# A minibinder for the Clonostachys LCCL domain-containing protein

The target was an LCCL domain-containing protein from Clonostachys.

Target sequence: MAAPATKTSQDLSGQWGLNKQLSDNPEPALQLQGIGFLTRKAIGVASISIEINQYSDTPTPPSTSTDPATFLSVSQSASGLKGTSELRVLDDEIRDHTDWLFGSLKCHSRWVNVDEIIENEWLKQDWEEGERLVRTHVKNHKNGWEAIQICGFQVINSERRYCSRTFITKGDQSATCRLVYNHVEI

Starting binder sequence: MSEEERLAKAILLFSYLKFYFPDYFGKGGGMTIEELVEAKENFDNFDDFMDYVREKYKEWKKQ

This is the structural model for those sequences.
């Protein structure tokens, strides 16, 4: 259930299950992101799982770099139903992503250290020392919201967990949500 | 799986399909959520189910 020591910023690959007891209620964040009432309630009931595949490869367009970049393939499922799938290239290039839940998004991701996080103090809290974090910026132009998501490891109740901290803004409104994941043994 | 989780899964599946087939899973359109749930029970894997949905969509489009 806790993340083994072998899971680090250098190897996020594996299966991860949402720990609802340790996680914030996602309702305020989902509502701000324009997710409808029934869908939000269904998400709250469903068993959420993610599969991450981390690898190094030459970045895709719009990048012209030949230097390897980290790729994170992130697939989500809800109670066994295939959910969203996205590819994050950690080269800070803006790429389009479209999925059935959040619609059309513009995203960019990169490695960060805690002291590089300037958006708010809540995003900086509780990260395990010695690990780089993944920062993803997401913009939904149609619905007018943005999000900053920081992903990495935190120690919660003396157990190491994979976590995201997400800060969403839409006009004058904002929401925060920490999601905490269990490691799933294969 | 609890009945609550089964309902949640059905709602998410319908939302997913409505995104990709908005004219078929829209108002006055093709398949209802009840029909979708019933059809899904006949398939062991998602790809076979999606093939079924695509075929039903093609038939519906020809009307």
């Amino acid at each position: 259930m806790a993340a083994p020591a072998t899971k680090t910023s250098q190897d996020l690959s594996g299966q991860w299950g949402l720990n609802k007891q340790l996680s914030d209620n996602p309702e305020p964040a989902l509502q701000l992101q324009g997710i409808g009432f029934l869908t939000r309630k269904a998400i709250g009931v469903a068993s959420i799982s993610i599969e991450i595949n981390q690898y190094s490869d030459t970045p895709t367009p719009p990048s012209t770099s030949t230097d390897p970049a980290t790729f994170l393939s992130v697939s989500q499922s809800a109670s066994g139903l295939k959910g969203t799938s996205e590819l994050r290239v950690l080269d800070d290039e803006i790429r389009d992503h479209t999925d059935w839940l959040f619609g059309s998004l513009k995203c960019h991701s990169r490695w960060v250290n805690v002291d590089e996080i300037i958006e708010n103090e809540w995003l900086k809290q509780d990260w395990e020392e010695g690990e780089r974090l993944v920062r993803t910026h997401v913009k939904n132009h149609k619905n007018g919201w943005e999000a900053i998501q920081i992903c990495g490891f935190q120690v919660i109740n003396s157990e190491r967990r994979y976590c995201s901290r997400t800060f969403i803004t839409k006009g004058d409104q904002s929401a925060t949500c920490r999601l905490v994941y269990n490691h799933v043994e294969i | 799986m609890s009945e609550e989780e089964r309902l949640a899964k059905a709602i998410l599946l319908f939302s997913y399909l409505k995104f990709y087939f908005p004219d078929y899973f829209g108002k006055g359109g093709g398949m209802t959520i009840e029909e979708l749930v019933e059809a899904k029970e006949n398939f062991d894997n998602f790809d076979d189910f999606m093939d079924y949905v695509r075929e039903k969509y093609k038939e519906w489009k020809k009307q």

All structures and effects described here are a model's predictions, plausible but never measured.

## The binder's first and third helices

Trial 1 made E5Q/F19L in the binder's first helix and F46V in its third. The starting design had no reliable placement on the target, so the old residues had no assignable contacts. The combination was predicted to be deleterious. The variant was also unplaced, leaving no structural explanation, and the starting design remained the current lead.

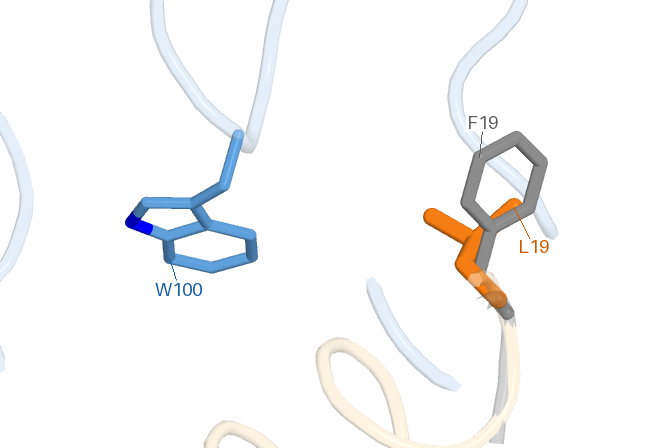
F19L near the target's W100, with the old binder superimposed on the new and, as in all close-ups, the old side chain gray, the new one orange and target residues blue. Throughout, dashed lines are the polar contacts of just the one model drawn; only those that persist from model to model count as bonds in the text.

Trial 2 tried K9Q, removing a positive charge from the first helix where no partner was known. Predicted affinity was essentially unchanged, and the binder's position stayed uncertain.

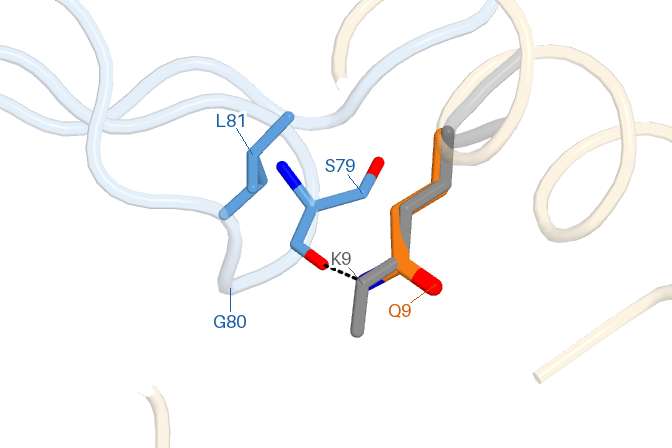
K9Q beside the target's S79, G80 and L81.

Trial 3 replaced the same lysine with a large aromatic side chain, K9W. This was predicted to be neutral. Neither a polar amide nor a broad hydrophobic ring here was enough to settle the binder on a site.

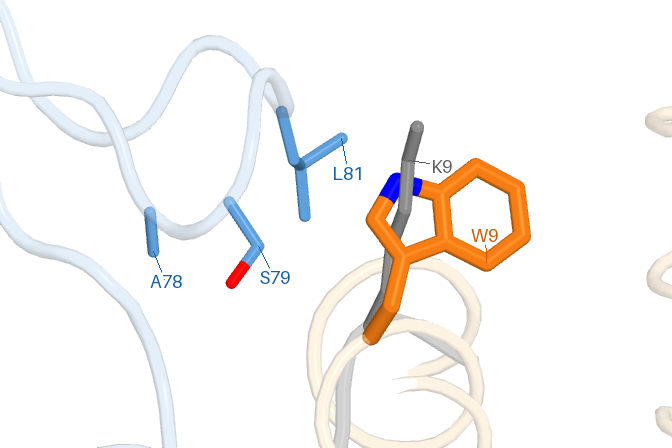
K9W beside the target's A78, S79 and L81.

Trial 4, F19Y, added a hydroxyl to a first-helix ring with no established contacts. Predicted affinity held level, again without a dependable binding mode.

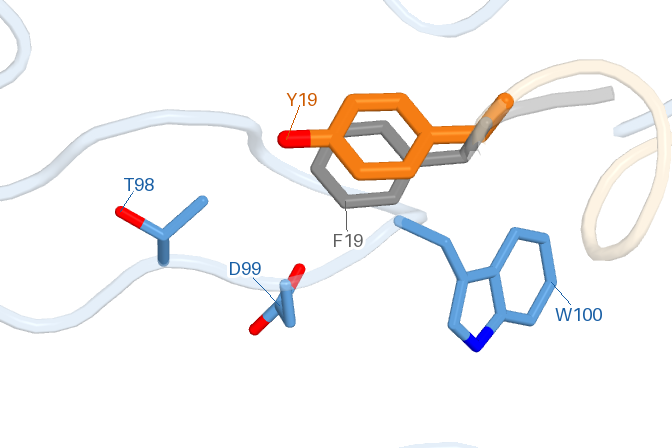
F19Y beside the target's T98, D99 and W100.

Trial 5 made F46H, exchanging a third-helix phenylalanine, also without known partners, for a smaller, more polar ring. The replacement was predicted to be beneficial and entered the current lead. The binder could now be placed on the target, but H46 made no consistent contact with it, so the effect may have been indirect.

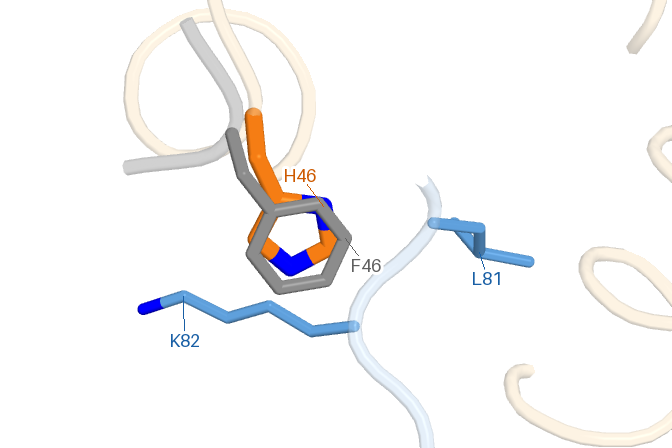
F46H near the target's L81 and K82.

## Around the target's W100

Trial 6 made Y16K in the first helix, where the tyrosine had rested against the target's W100. Predicted affinity increased greatly, and the replacement was carried forward. The lysine still lay against W100 and added a hydrogen bond to the backbone of the target's K82. Elsewhere, the binder's K9 gained a hydrogen bond to the target's S79 backbone, and the binder's L12 came against W100. Lysine probably suited this spot because its hydrocarbon stem could cover the tryptophan while its amine reached a backbone carbonyl.

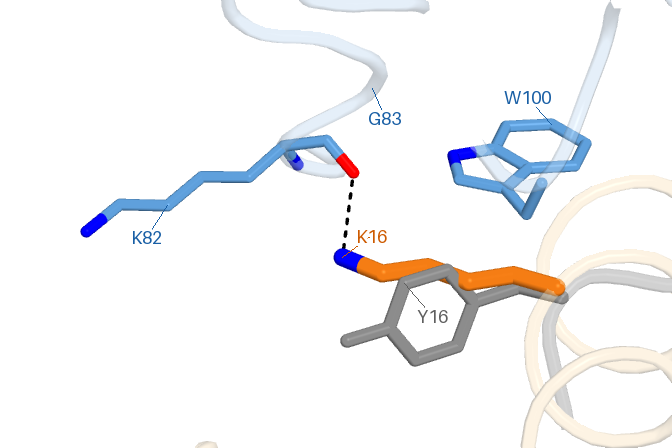
Y16K with the target's K82, G83 and W100.

Trial 7 combined M1N/L12W/S15M. The binder's terminal M1 had grazed the target's S79, L12 had sat against A42 and W100, and S15 had hydrogen-bonded to T39 while touching W100. The set was predicted to be strongly deleterious.

The new W12 spread across the target's I43, A78, L81, G83 and W100 and bonded to the K82 backbone. M15 met L38 and W100 but lacked the T39 bond, and N1 had no steady partner. The binder's E5 also lost its hydrogen bonds to the target's S47, and K9 its bond to S79. The bulkier side chains may have levered the helix out of position, though no single replacement could be blamed.

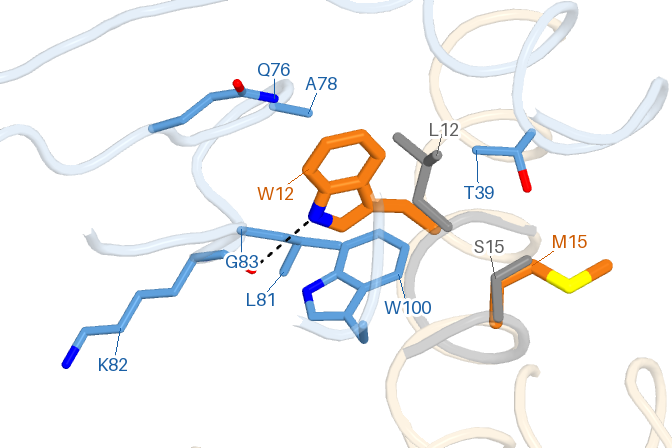
L12W/S15M with the target's T39, A78, L81, K82 and W100.

## The binder's first helix and supporting scaffold

Trial 8 made V53L at a third-helix position with no regular target contact. It was predicted to be neutral. The leucine also stayed off the interface, which probably explained the indifference.

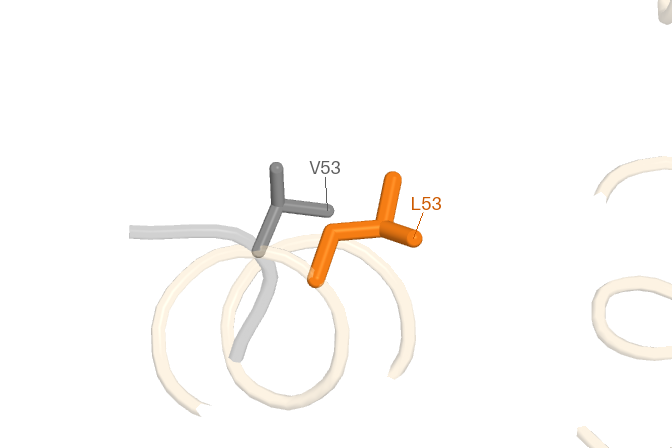
V53L, with no target residue close enough to draw.

In trial 9, R6K exchanged one basic residue for another at a first-helix position that did not engage the target. Predicted affinity barely moved. The lysine kept the charge and likewise found no partner.

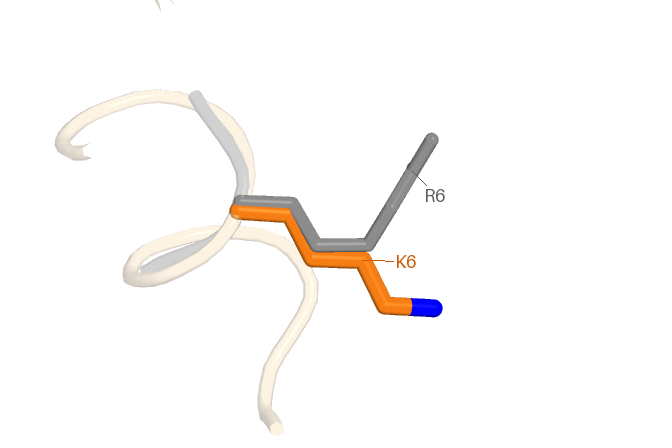
R6K, with no target residue within drawing range.

Trial 10 revisited F19Y, now that the phenylalanine lay against the target's D99 and W100. The replacement was predicted to be neutral. Tyrosine touched the same residues, suggesting that the ring supplied the contact and the hydroxyl added little.

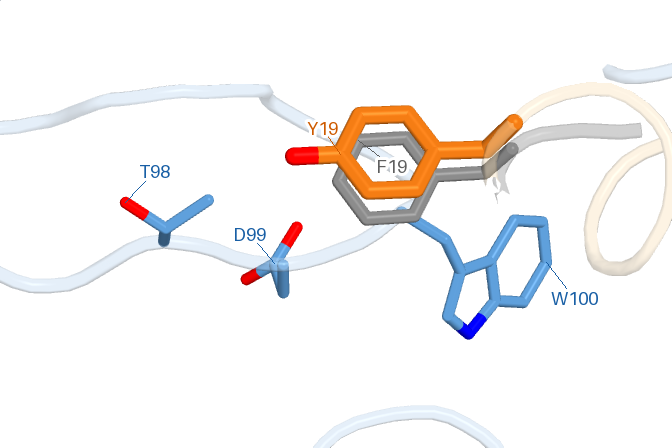
F19Y with the target's T98, D99 and W100.

Trial 11 made I11K, where the isoleucine had nestled against L38 and A42 on a target helix. Predicted affinity decreased sharply, and the binder no longer had a well-defined position. A long, charged side chain was probably a poor match for this nonpolar patch, which offered little to compensate for taking the amine out of water.

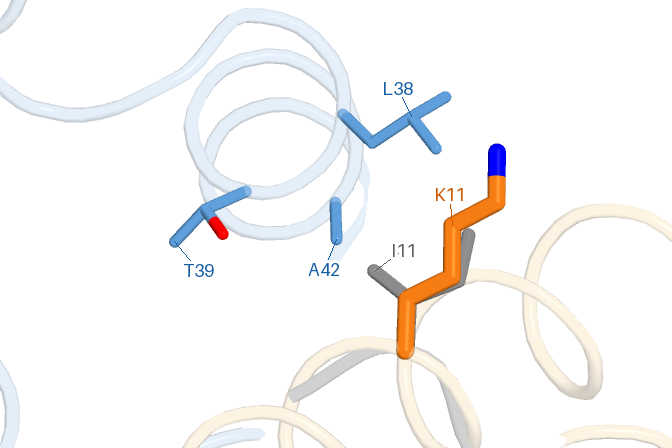
I11K, superimposed on the earlier complex, with the target's L38, T39 and A42.

Trial 12 combined G28P in a binder loop, I33L in the second helix and W60H in the third, none at a position in steady contact with the target. Together they were predicted to be beneficial, and all were carried forward. The new residues also stayed off the target, so contacts did not explain the gain. Proline might have stiffened the loop, but its contribution was not isolated.

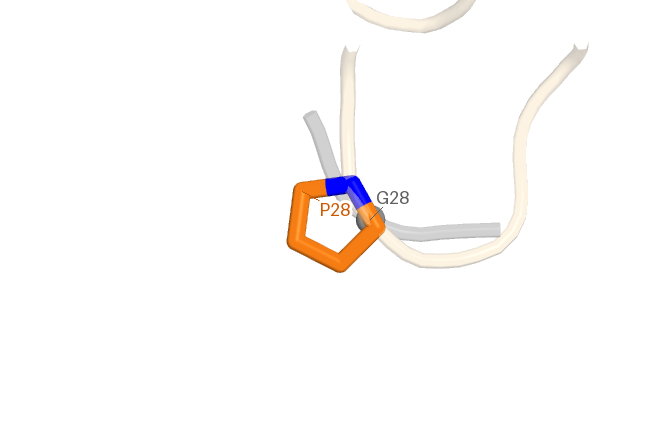
G28P, with no target residue near enough to draw.

## The face toward the target's A42 and W100

Trial 13 made A8T/S15L/K16F. The binder's A8 had fitted against the target's A42 and V45, while S15 and K16 had flanked W100 and bonded to T39 and the K82 backbone, respectively. A large decrease in predicted affinity followed, and the variant could not be reliably placed. Leucine and phenylalanine side chains cannot form those hydrogen bonds, and threonine may have crowded the alanine's space. Their separate effects remained unknown.

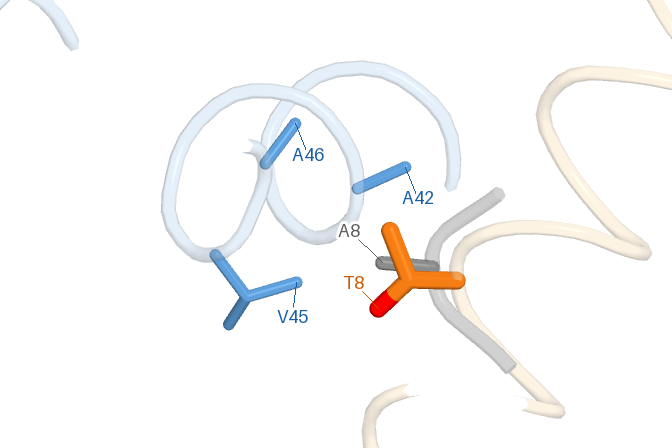
A8T with the target's A42, V45 and A46.

Trial 14 combined A10L/F19Y/H46F, the last restoring the starting residue. The binder's A10 and H46 had no lasting target contacts, while F19 lay against T98, D99 and W100. Predicted affinity increased, and this variant became the current lead.

L10 stayed off the target, Y19 kept D99 and W100 but not T98, and F46 only brushed L81. These contacts did not account for the gain. F19Y alone had been neutral, which pointed tentatively to the other replacements or to the combination. The histidine that had helped earlier was evidently dispensable in this background.

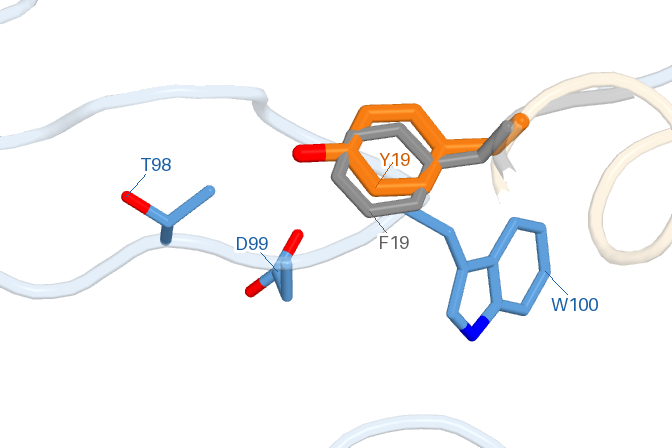
F19Y among the target's T98, D99 and W100.

Trial 15 made M1T/E4W/L12Y. The binder's M1 had leaned on the target's S79, E4 had skimmed V45, and L12 had contacted A42 and W100. This set was predicted to be highly deleterious.

Y12 reached the target's I43, A78, L81, G83 and W100 and hydrogen-bonded to Q76, but gave up A42. W4 still only skimmed V45, and both T1 and the binder's K9 were out of contact with S79. As in trial 7, an aromatic at position 12 gained neighbors while the start of the helix lost them. This suggested too much bulk, although both trials also replaced M1.

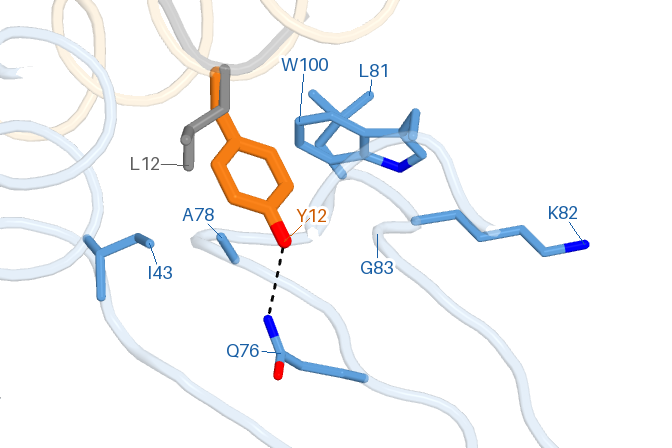
L12Y with the target's I43, Q76, A78, L81 and W100.

Trial 16 tried I11T at the position facing the target's L38 and A42. Predicted affinity stayed about the same, and the current lead was retained. Threonine kept both contacts. Unlike lysine, it is compact, uncharged and branched like isoleucine, which probably let it fit despite its hydroxyl.

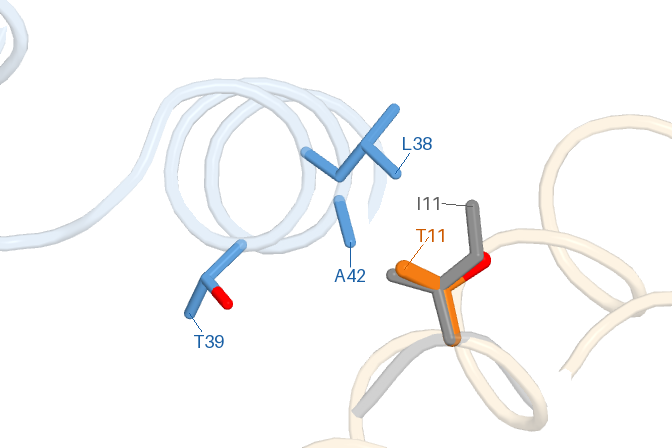
I11T with the target's L38, T39 and A42.

Trial 17 combined S15A/Y19F/V53I. The binder's S15 had bonded to the target's T39 and touched W100, Y19 had covered D99 and W100, and V53 lay off the interface. The combination was predicted to be neutral and was not kept. A15 retained W100 without the hydrogen bond, F19 preserved the tyrosine's contacts, and I53 made none. Small size therefore seemed to matter more than the hydroxyl at position 15, unless the other replacements masked a loss.

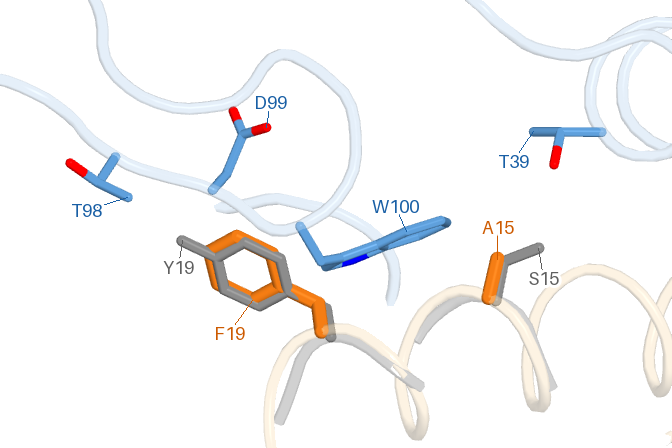
Y19F/S15A with the target's T39, T98, D99 and W100.

Trial 18 made S15Y/K16E/Y19Q. All three old residues had touched the target's W100, with S15 also bonded to T39, K16 bonded to the K82 backbone and Y19 against D99. Predicted affinity decreased steeply, and no dependable binding mode remained. Tyrosine may have overfilled position 15, glutamate could not donate lysine's hydrogen bond, and glutamine removed an aromatic surface. Any of these could have contributed.

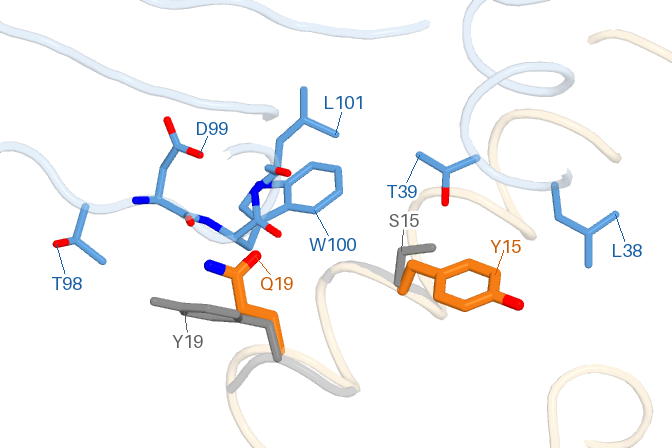
Y19Q/S15Y, superimposed on the earlier complex, with the target's T39, D99 and W100.

## The whole interface

The best design came from trial 14 and differed from the start by A10L/Y16K/F19Y/G28P/I33L/W60H. Its predicted affinity was far higher than the starting design's, and its interface was modelled with confidence.

Final binder sequence: MSEEERLAKLILLFSKLKYYFPDYFGKPGGMTLEELVEAKENFDNFDDFMDYVREKYKEHKKQ

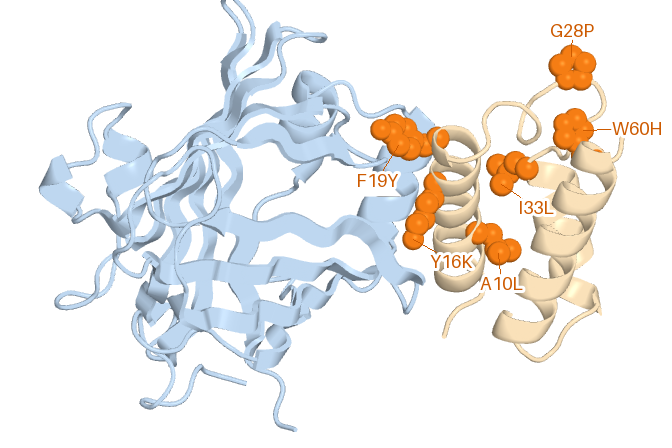
The final complex, with the target pale blue, the binder pale orange and side chains that differ from the start as orange spheres.

The predictions favored a single binder helix lying along the target's L38, A42 and V45 and against its W100, which was surrounded by the binder's L12, S15, K16, Y19 and Y20. The clearest preference was for lysine at binder position 16, covering W100 while bonding to the K82 backbone. Position 11 suited a compact, uncharged residue, isoleucine or threonine. Position 15 accepted serine or alanine, and position 19 either phenylalanine or tyrosine.

Toward the start of the helix, the favored design kept a small A8 against the target's A42 and V45, and E5 hydrogen-bonded to S47 and S79. The binder's M1, K9 and L13 covered the target's S79 and L81 between them. These roles rested mainly on modelled contacts.

The predictions argued against lysine at position 11 and, less certainly because replacements came in groups, against aromatics at 12, large residues at 15, and phenylalanine or glutamate at 16. They favored preserving the fit of the whole helix over adding contacts at one position, with room for further gains in the scaffold away from the target.